The target is a UPF0033 domain-containing protein from Betaproteobacteria: MANVTLDIRGVSCPGPILEAKKLLDGMNAGEVLHLISSCPGTPDDVRAWTRTTGLELVAMRETARHVYEFFVRKK

The starting binder is an antibody Fv: VH: QVQLVQSGAEVKKPGASVKVSCKASGYTFTDYTIHWVRQAPGQGLEWMGYIILIFGTTKYNEKFRGKATMTSDTSASTAYMELSSLRSDDTAVYYCARFSDKHDYLAYWGQGTTVTVSS VL: DIVMTQSPSTLSASVGDRVTITCKASQDIDDWLAWYQQKPGKAPKLLISDADKLQSGVPSRFSGSGSGTEFTLTISSLQPDDFATYFCQQEYTSSSTFGQGTKLEIK

Binder residues are marked HC (heavy chain) or LC (light chain) and numbered sequentially along each chain. Unmarked residues belong to the target. All structures and outcomes here are computed, and none has been tested in the laboratory.

The site combines helices and loops. CDR-H2 covers a helical surface with a hydrophobic part (Ile17, Leu18, Trp49) and an acidic part (Asp44, Asp45). CDR-H3 meets the loop at Ser12 and Cys13, while the light chain reaches Pro40, Arg65 and His66. Each design modifies the current lead, initially the starting Fv.

## Design 1

HC Tyr50 hydrogen-bonds to Asp45, HC Phe99 rests on Cys13, HC Asp104 bonds to the Cys13 backbone, and HC Thr33 grazes Pro14. What follows from HC Thr33→Ala, HC Tyr50→Asn, HC Phe99→Leu and HC Asp104→Gly?

Prediction: Modelled affinity falls sharply, and no reliable pose emerges. Shrinking these side chains together probably removes support from both helix and loop.

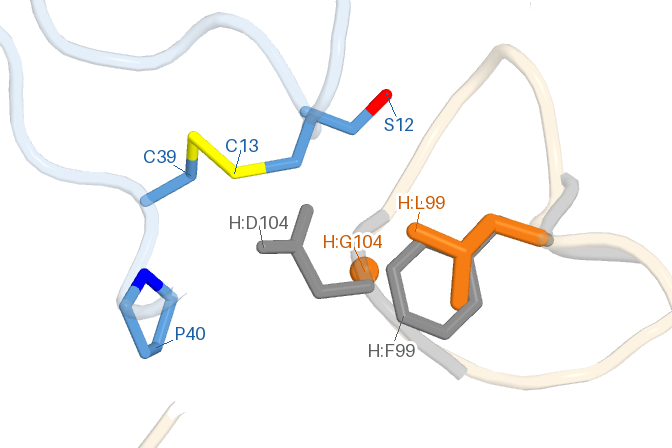
HC Asp104→Gly and HC Phe99→Leu are overlaid on the lead's pose near Ser12 and Cys13, with old side chains gray, new ones orange and target residues blue. In every panel, a dashed line is a polar contact in that particular model; the text follows the consensus of the predictions, so the two can differ.

## Design 2

HC Ile54 lies against Leu18, and HC Lys102 brushes Ser12. How do HC Ile54→Leu and HC Lys102→Phe fare?

Prediction: The pair is expected to reduce affinity. The leucine still meets Leu18, while the phenylalanine finds no lasting partner. These small contact changes do not clearly explain the loss.

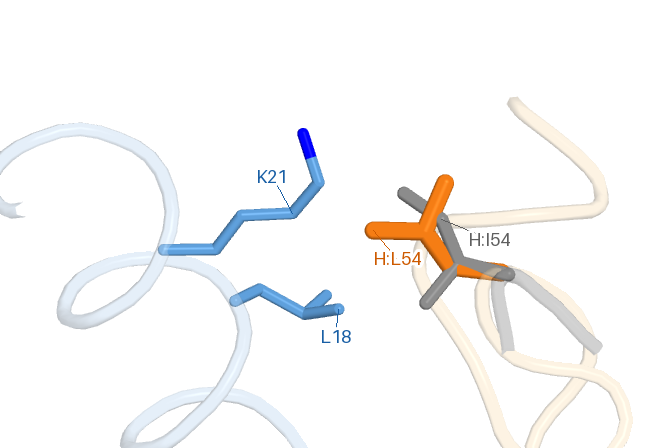
HC Ile54→Leu is shown beside Leu18 and Lys21.

## Design 3

HC Ile52 sits against Ile17 and Asp45, and LC Asp28 forms a salt bridge with Arg65. What do HC Ile52→Gln and LC Asp28→Glu do?

Prediction: Computed affinity falls. The glutamine hydrogen-bonds to Asp45 but leaves Ile17, HC Tyr50 loses Asp45, and the longer glutamate only skims Arg65. The lost interactions seem to outweigh the new bond and some added packing by HC Asp31 and HC Ile54.

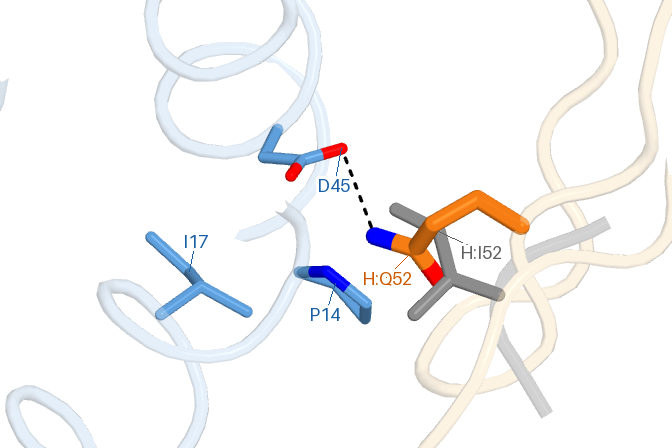
HC Ile52→Gln appears with Pro14, Ile17 and Asp45.

## Design 4

HC Ile52 contacts Ile17 and Asp45, HC Phe99 meets Cys13, LC Asp30 pairs with Arg65, and LC Ser94 hydrogen-bonds to Asp44. What about HC Ile52→His, HC Phe99→Met, LC Asp30→Tyr and LC Ser94→Thr?

Prediction: By the model, this design is far less likely to bind, and its placement is uncertain. Removing a charge partner of Arg65 and putting a polar ring beside Ile17 are both plausible costs.

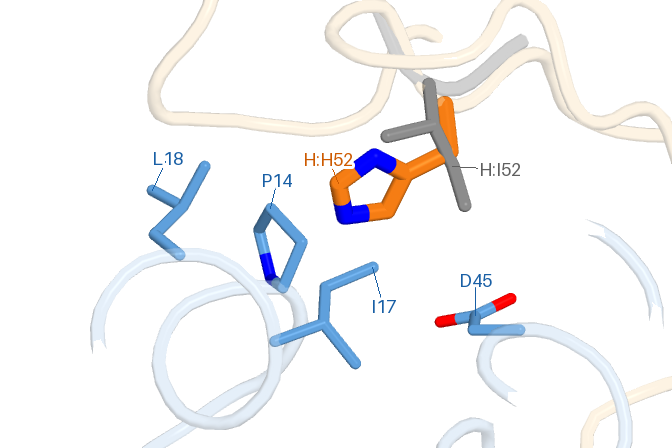
HC Ile52→His is overlaid on the lead's pose near Ile17 and Asp45.

## Design 5

HC Ile52 meets Ile17 and Asp45, HC Asp101 grazes Ser12, HC Asp104 bonds to Cys13, and LC Tyr92 lies against His66. What comes of HC Ile52→Leu, HC Asp101→Tyr, HC Asp104→Asn and LC Tyr92→Val?

Prediction: The set is predicted to be very harmful, with no dependable pose. A bulky tyrosine might disturb CDR-H3 near Ser12, but no mutation can be singled out.

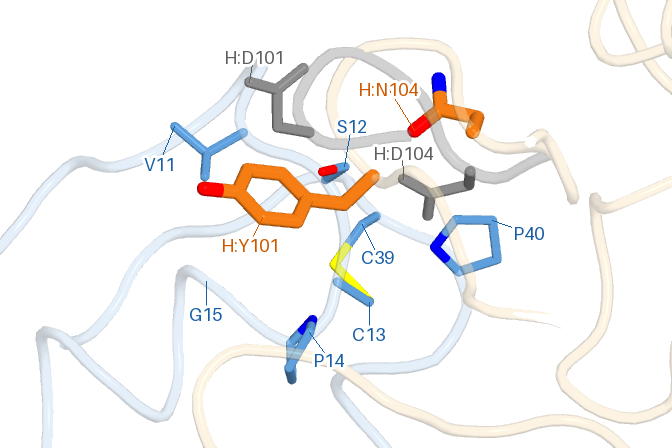
HC Asp104→Asn and HC Asp101→Tyr are superimposed on the lead's pose near Ser12, Cys13 and Pro14.

## Design 6

HC Ser100 and HC His103 brush Ser12, LC Thr93 brushes Pro40, and LC Asp28 pairs with Arg65. How does binding respond to HC Ser100→Tyr, HC His103→Ser, LC Asp28→Arg and LC Thr93→Tyr?

Prediction: Expected affinity drops steeply, and the model cannot place the binder confidently. The arginine probably repels Arg65, and the added rings may crowd the interface.

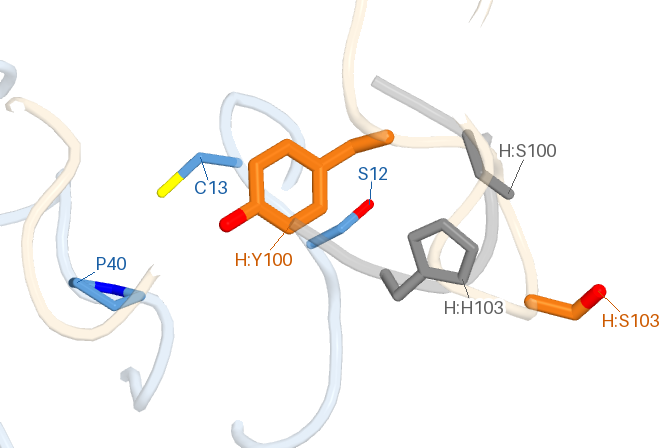
HC Ser100→Tyr and HC His103→Ser are overlaid on the lead's pose near Ser12, Cys13 and Pro40.

## Design 7

LC Tyr92 rests on His66 and hydrogen-bonds to it through the backbone, while LC Thr93 skims Pro40. What is the effect of LC Tyr92→Thr and LC Thr93→Asp?

Prediction: They are expected to reduce affinity greatly, leaving no trustworthy pose. A charge beside nonpolar Pro40 may be costly, though its effect cannot be separated from removing the ring.

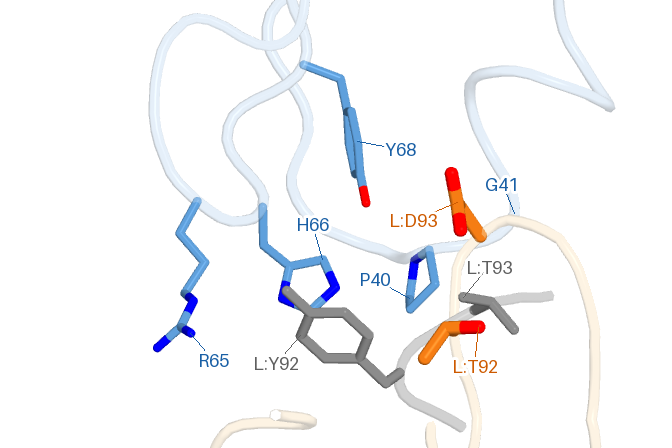
LC Tyr92→Thr and LC Thr93→Asp are laid onto the lead's pose near Pro40 and His66.

## Design 8

HC Asp101 lightly touches Ser12, while HC Asp104 presses against it and bonds to the Cys13 backbone. What happens with HC Asp101→His and HC Asp104→Ser?

Prediction: Binding becomes much less likely by the model, and the pose is unresolved. Serine can hydrogen-bond but may be too short to reach Cys13.

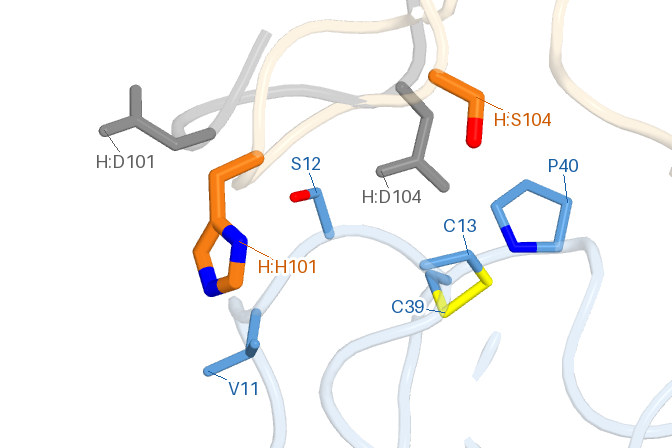
HC Asp104→Ser and HC Asp101→His are overlaid on the lead's pose near Ser12 and Cys13.

## Design 9

HC Thr30 grazes Leu18, and HC Asp104 holds Ser12 and Cys13. Where do HC Thr30→Glu and HC Asp104→Tyr take the design?

Prediction: Modelled affinity falls a long way, with no reliable complex. Tyrosine is probably too large to reproduce aspartate's close approach to the target backbone, and the glutamate may also contribute.

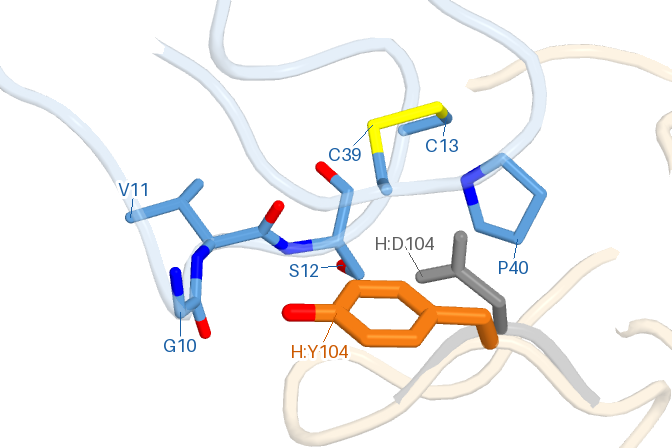
HC Asp104→Tyr is superimposed on the lead's pose near Ser12, Cys13 and Pro40.

## Design 10

HC Ile52 contacts Ile17 and Asp45, HC Tyr32 skims Pro14, and HC Ser100 and HC Lys102 skim Ser12. What results from HC Tyr32→Glu, HC Ile52→Leu, HC Ser100→Ile and HC Lys102→Arg?

Prediction: The combination is predicted to be strongly harmful. The pose is too uncertain for contacts to explain why.

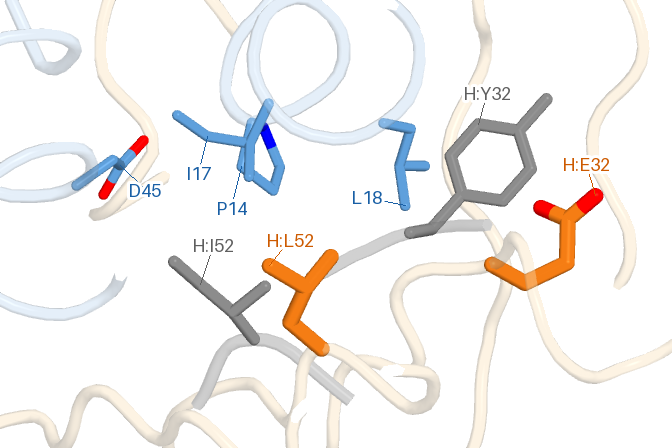
HC Ile52→Leu and HC Tyr32→Glu appear with Pro14, Ile17 and Asp45.

## Design 11

HC Asp104 bonds to Cys13, and LC Glu91 just reaches Pro40. What if both acids become amides, through HC Asp104→Asn and LC Glu91→Gln?

Prediction: Computed affinity falls heavily, and no convincing pose is found. Shape changes little, so altered charge or hydrogen bonding may be responsible, at either position.

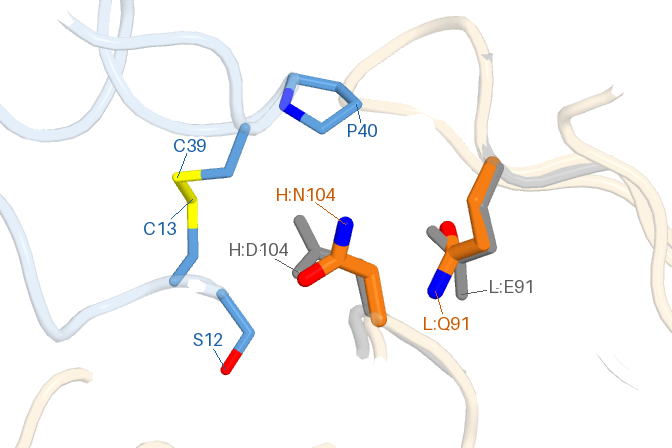
HC Asp104→Asn and LC Glu91→Gln are overlaid on the lead's pose near Cys13 and Pro40.

## Design 12

HC Ile52 lies against Ile17 and Asp45, whereas HC Tyr105 has no persistent target contact. How do HC Ile52→Asp and HC Tyr105→Phe compare?

Prediction: The model finds binding far less likely and settles on no pose. A carboxylate probably suits neither hydrophobic Ile17 nor negatively charged Asp45.

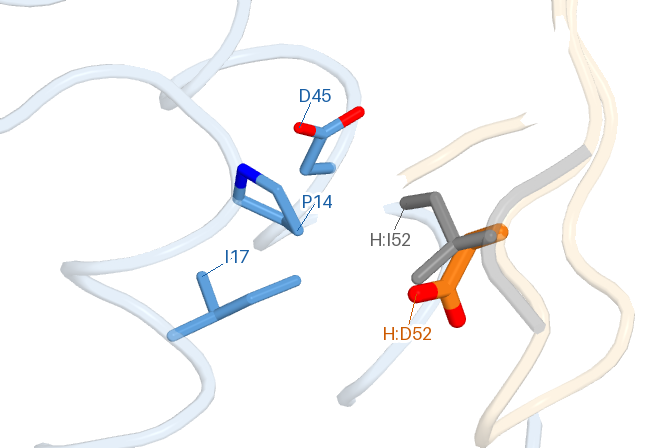
HC Ile52→Asp is laid onto the lead's pose near Pro14, Ile17 and Asp45.

## Design 13

HC Tyr50 hydrogen-bonds to Asp45, and LC Tyr92 leans on His66. What do HC Tyr50→Thr and LC Tyr92→Arg bring?

Prediction: A large reduction in affinity is expected, and the geometry is unreliable. Threonine likely falls short of Asp45, while arginine adds positive charge near Arg65.

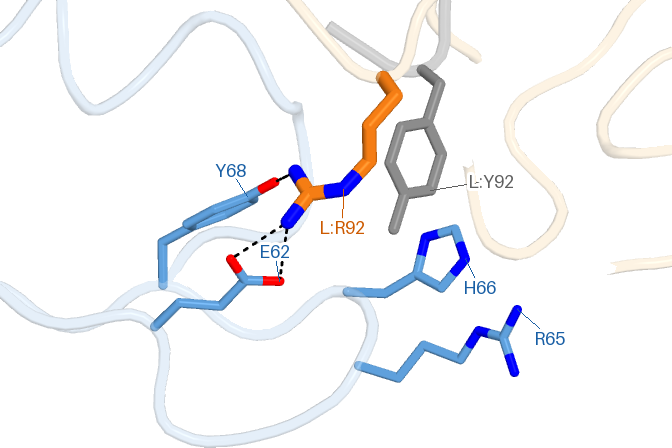
LC Tyr92→Arg is shown with Arg65, His66 and Tyr68.

## Design 14

HC Tyr32 grazes Pro14, and HC Phe55 covers Ile17, Lys21 and Trp49. What follows from HC Tyr32→His and HC Phe55→Leu?

Prediction: Modelled affinity rises, and this design becomes the current lead. The histidine still only grazes Pro14, and the leucine keeps Ile17 and Trp49 but not Lys21. HC Asp31 gains Leu18, while HC Ile52 loses Ile17. A smaller hydrophobic group may seat better against the helices, although neither mutation is tested alone.

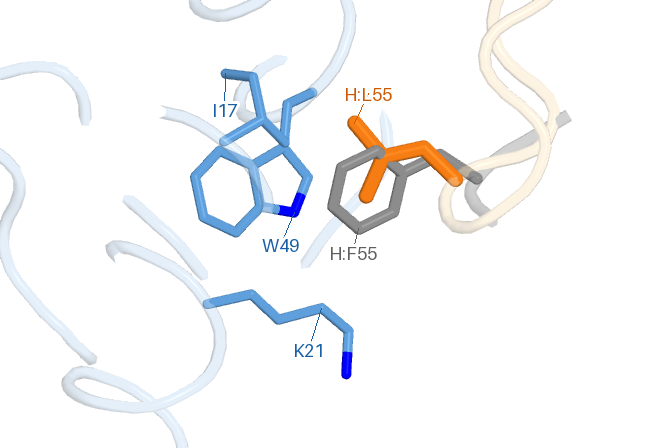
HC Phe55→Leu appears beside Ile17, Lys21 and Trp49.

## Design 15

HC Tyr50 still bonds to Asp45, and HC Leu55 rests on Ile17 and Trp49. What about HC Tyr50→His and HC Leu55→Trp?

Prediction: The pair is predicted to be very harmful, with no secure pose. Tryptophan may overfill a patch that accommodates leucine or phenylalanine, and histidine may not reach Asp45.

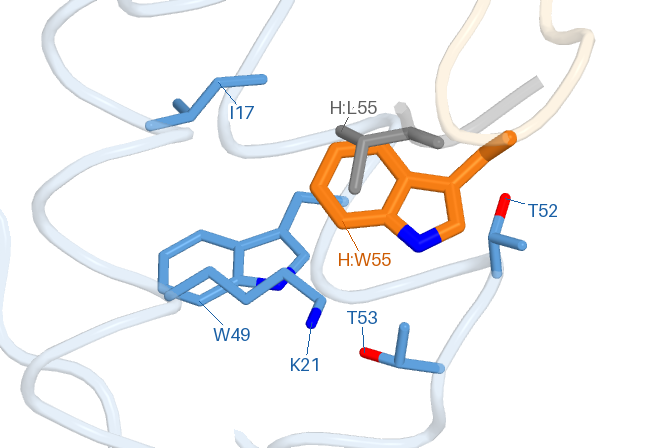
HC Leu55→Trp is shown with Ile17, Lys21 and Trp49.

## Design 16

HC Ser100 and HC His103 brush Ser12, HC Asp104 bonds to Cys13, and LC Ser94 now skims Pro40, Gly41 and Asp44. How do HC Ser100→Thr, HC His103→Gln, HC Asp104→Ser and LC Ser94→Thr fare?

Prediction: Expected affinity falls sharply, and placement is uncertain. As in Design 8, serine may be too short for the Cys13 bond, but other mutations again accompany it.

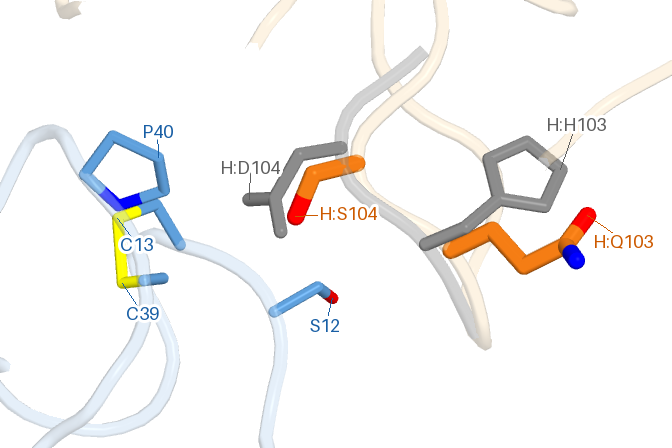
HC Asp104→Ser and HC His103→Gln are overlaid on the lead's pose near Ser12 and Cys13.

## Design 17

HC Ile52 now contacts Asp45, HC Asp104 holds Ser12 and Cys13, LC Glu91 grazes Pro40, and LC Tyr92 hydrogen-bonds to Arg65 and His66. What comes of HC Ile52→Leu, HC Asp104→Asn, LC Glu91→Asn and LC Tyr92→Val?

Prediction: The set is expected to enhance affinity, and all four mutations enter the current lead. HC Leu52 spans Pro14, Ile17 and Asp45, and HC Asn104 keeps the loop contacts while adding Pro40. LC Asn91 and LC Val92 touch the target only lightly. Elsewhere, HC Thr33 settles against Pro14, and new hydrogen bonds join LC Asp28 to Arg65 and LC Asp30 to His66.

Broader packing and these bonds plausibly repay the loss of the tyrosine. Three of the mutations also occur in Design 5, so their value apparently depends on the surrounding residues.

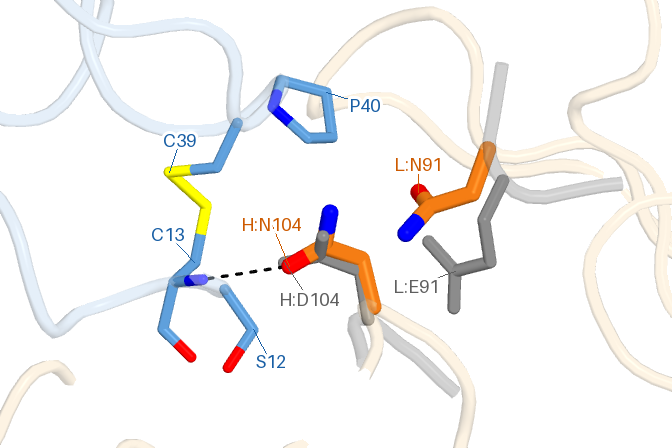
HC Asp104→Asn and LC Glu91→Asn appear with Ser12, Cys13 and Pro40.

## Design 18

HC Asn104 engages Ser12, Cys13 and Pro40, while LC Val92 brushes Pro40, His66 and Tyr68. What happens with HC Asn104→Asp and LC Val92→Gly?

Prediction: Computed affinity falls, so the current lead stands. The aspartate keeps the same contacts, but the glycine brushes only Pro40, and LC Ser94 loses its bond to Asp44. Glycine may loosen CDR-L3, though the restored charge could also matter.

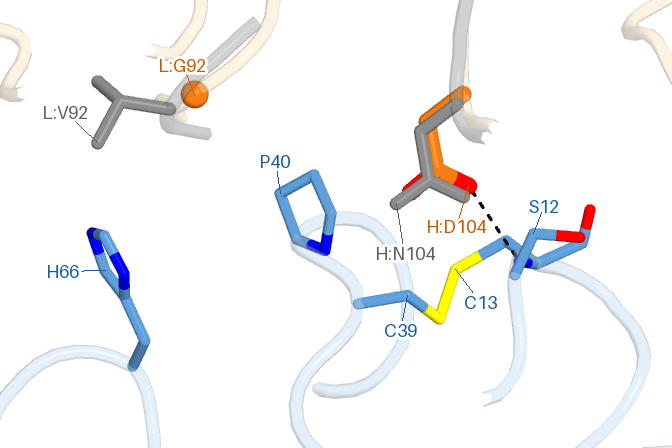
HC Asn104→Asp and LC Val92→Gly are shown with Cys13, Pro40 and His66.

## What the target asks for

The best design overall is Design 17: VH: QVQLVQSGAEVKKPGASVKVSCKASGYTFTDHTIHWVRQAPGQGLEWMGYILLILGTTKYNEKFRGKATMTSDTSASTAYMELSSLRSDDTAVYYCARFSDKHNYLAYWGQGTTVTVSS VL: DIVMTQSPSTLSASVGDRVTITCKASQDIDDWLAWYQQKPGKAPKLLISDADKLQSGVPSRFSGSGSGTEFTLTISSLQPDDFATYFCQQNVTSSSTFGQGTKLEIK

It carries HC Tyr32→His, HC Ile52→Leu, HC Phe55→Leu, HC Asp104→Asn, LC Glu91→Asn and LC Tyr92→Val. By the model, it is far more likely to bind than the starting Fv, and its interface is confidently placed.

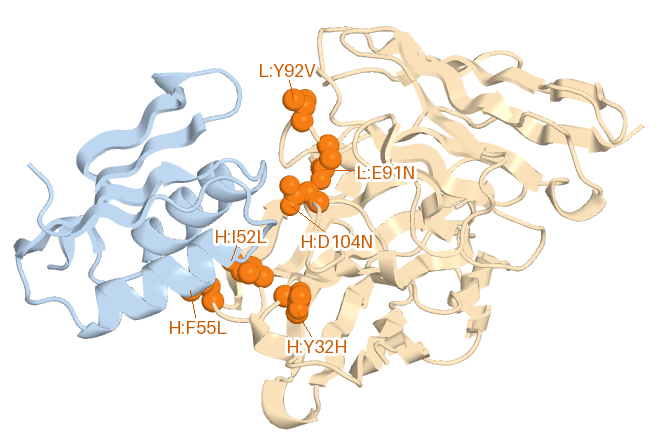
The final complex shows the target in pale blue and the binder in pale orange, with side chains changed from the start as orange spheres.

On the helices, the predictions favor medium-sized aliphatic residues at HC 52, HC 54 and HC 55, covering Ile17, Leu18, Lys21, Trp49 and nearby Pro14. They also favor keeping partners for the target's acids: HC Tyr50 for Asp45, and HC Lys59 and LC Ser94 for Asp44.

On the loops, they favor HC Phe99 against Cys13 and, depending on context, asparagine or aspartate at HC 104 to reach the Cys13 backbone. LC Asp28 and LC Asp30 supply negative charge for Arg65, and LC Trp32 lays an aromatic surface against Pro40 and His66.

The predictions disfavor designs with polar residues at HC 52, tryptophan at HC 55, shorter residues at HC 50, tiny or bulky ones at HC 104, or positive charge near Arg65. Because every design changes several residues, each of these preferences is an inference from combinations.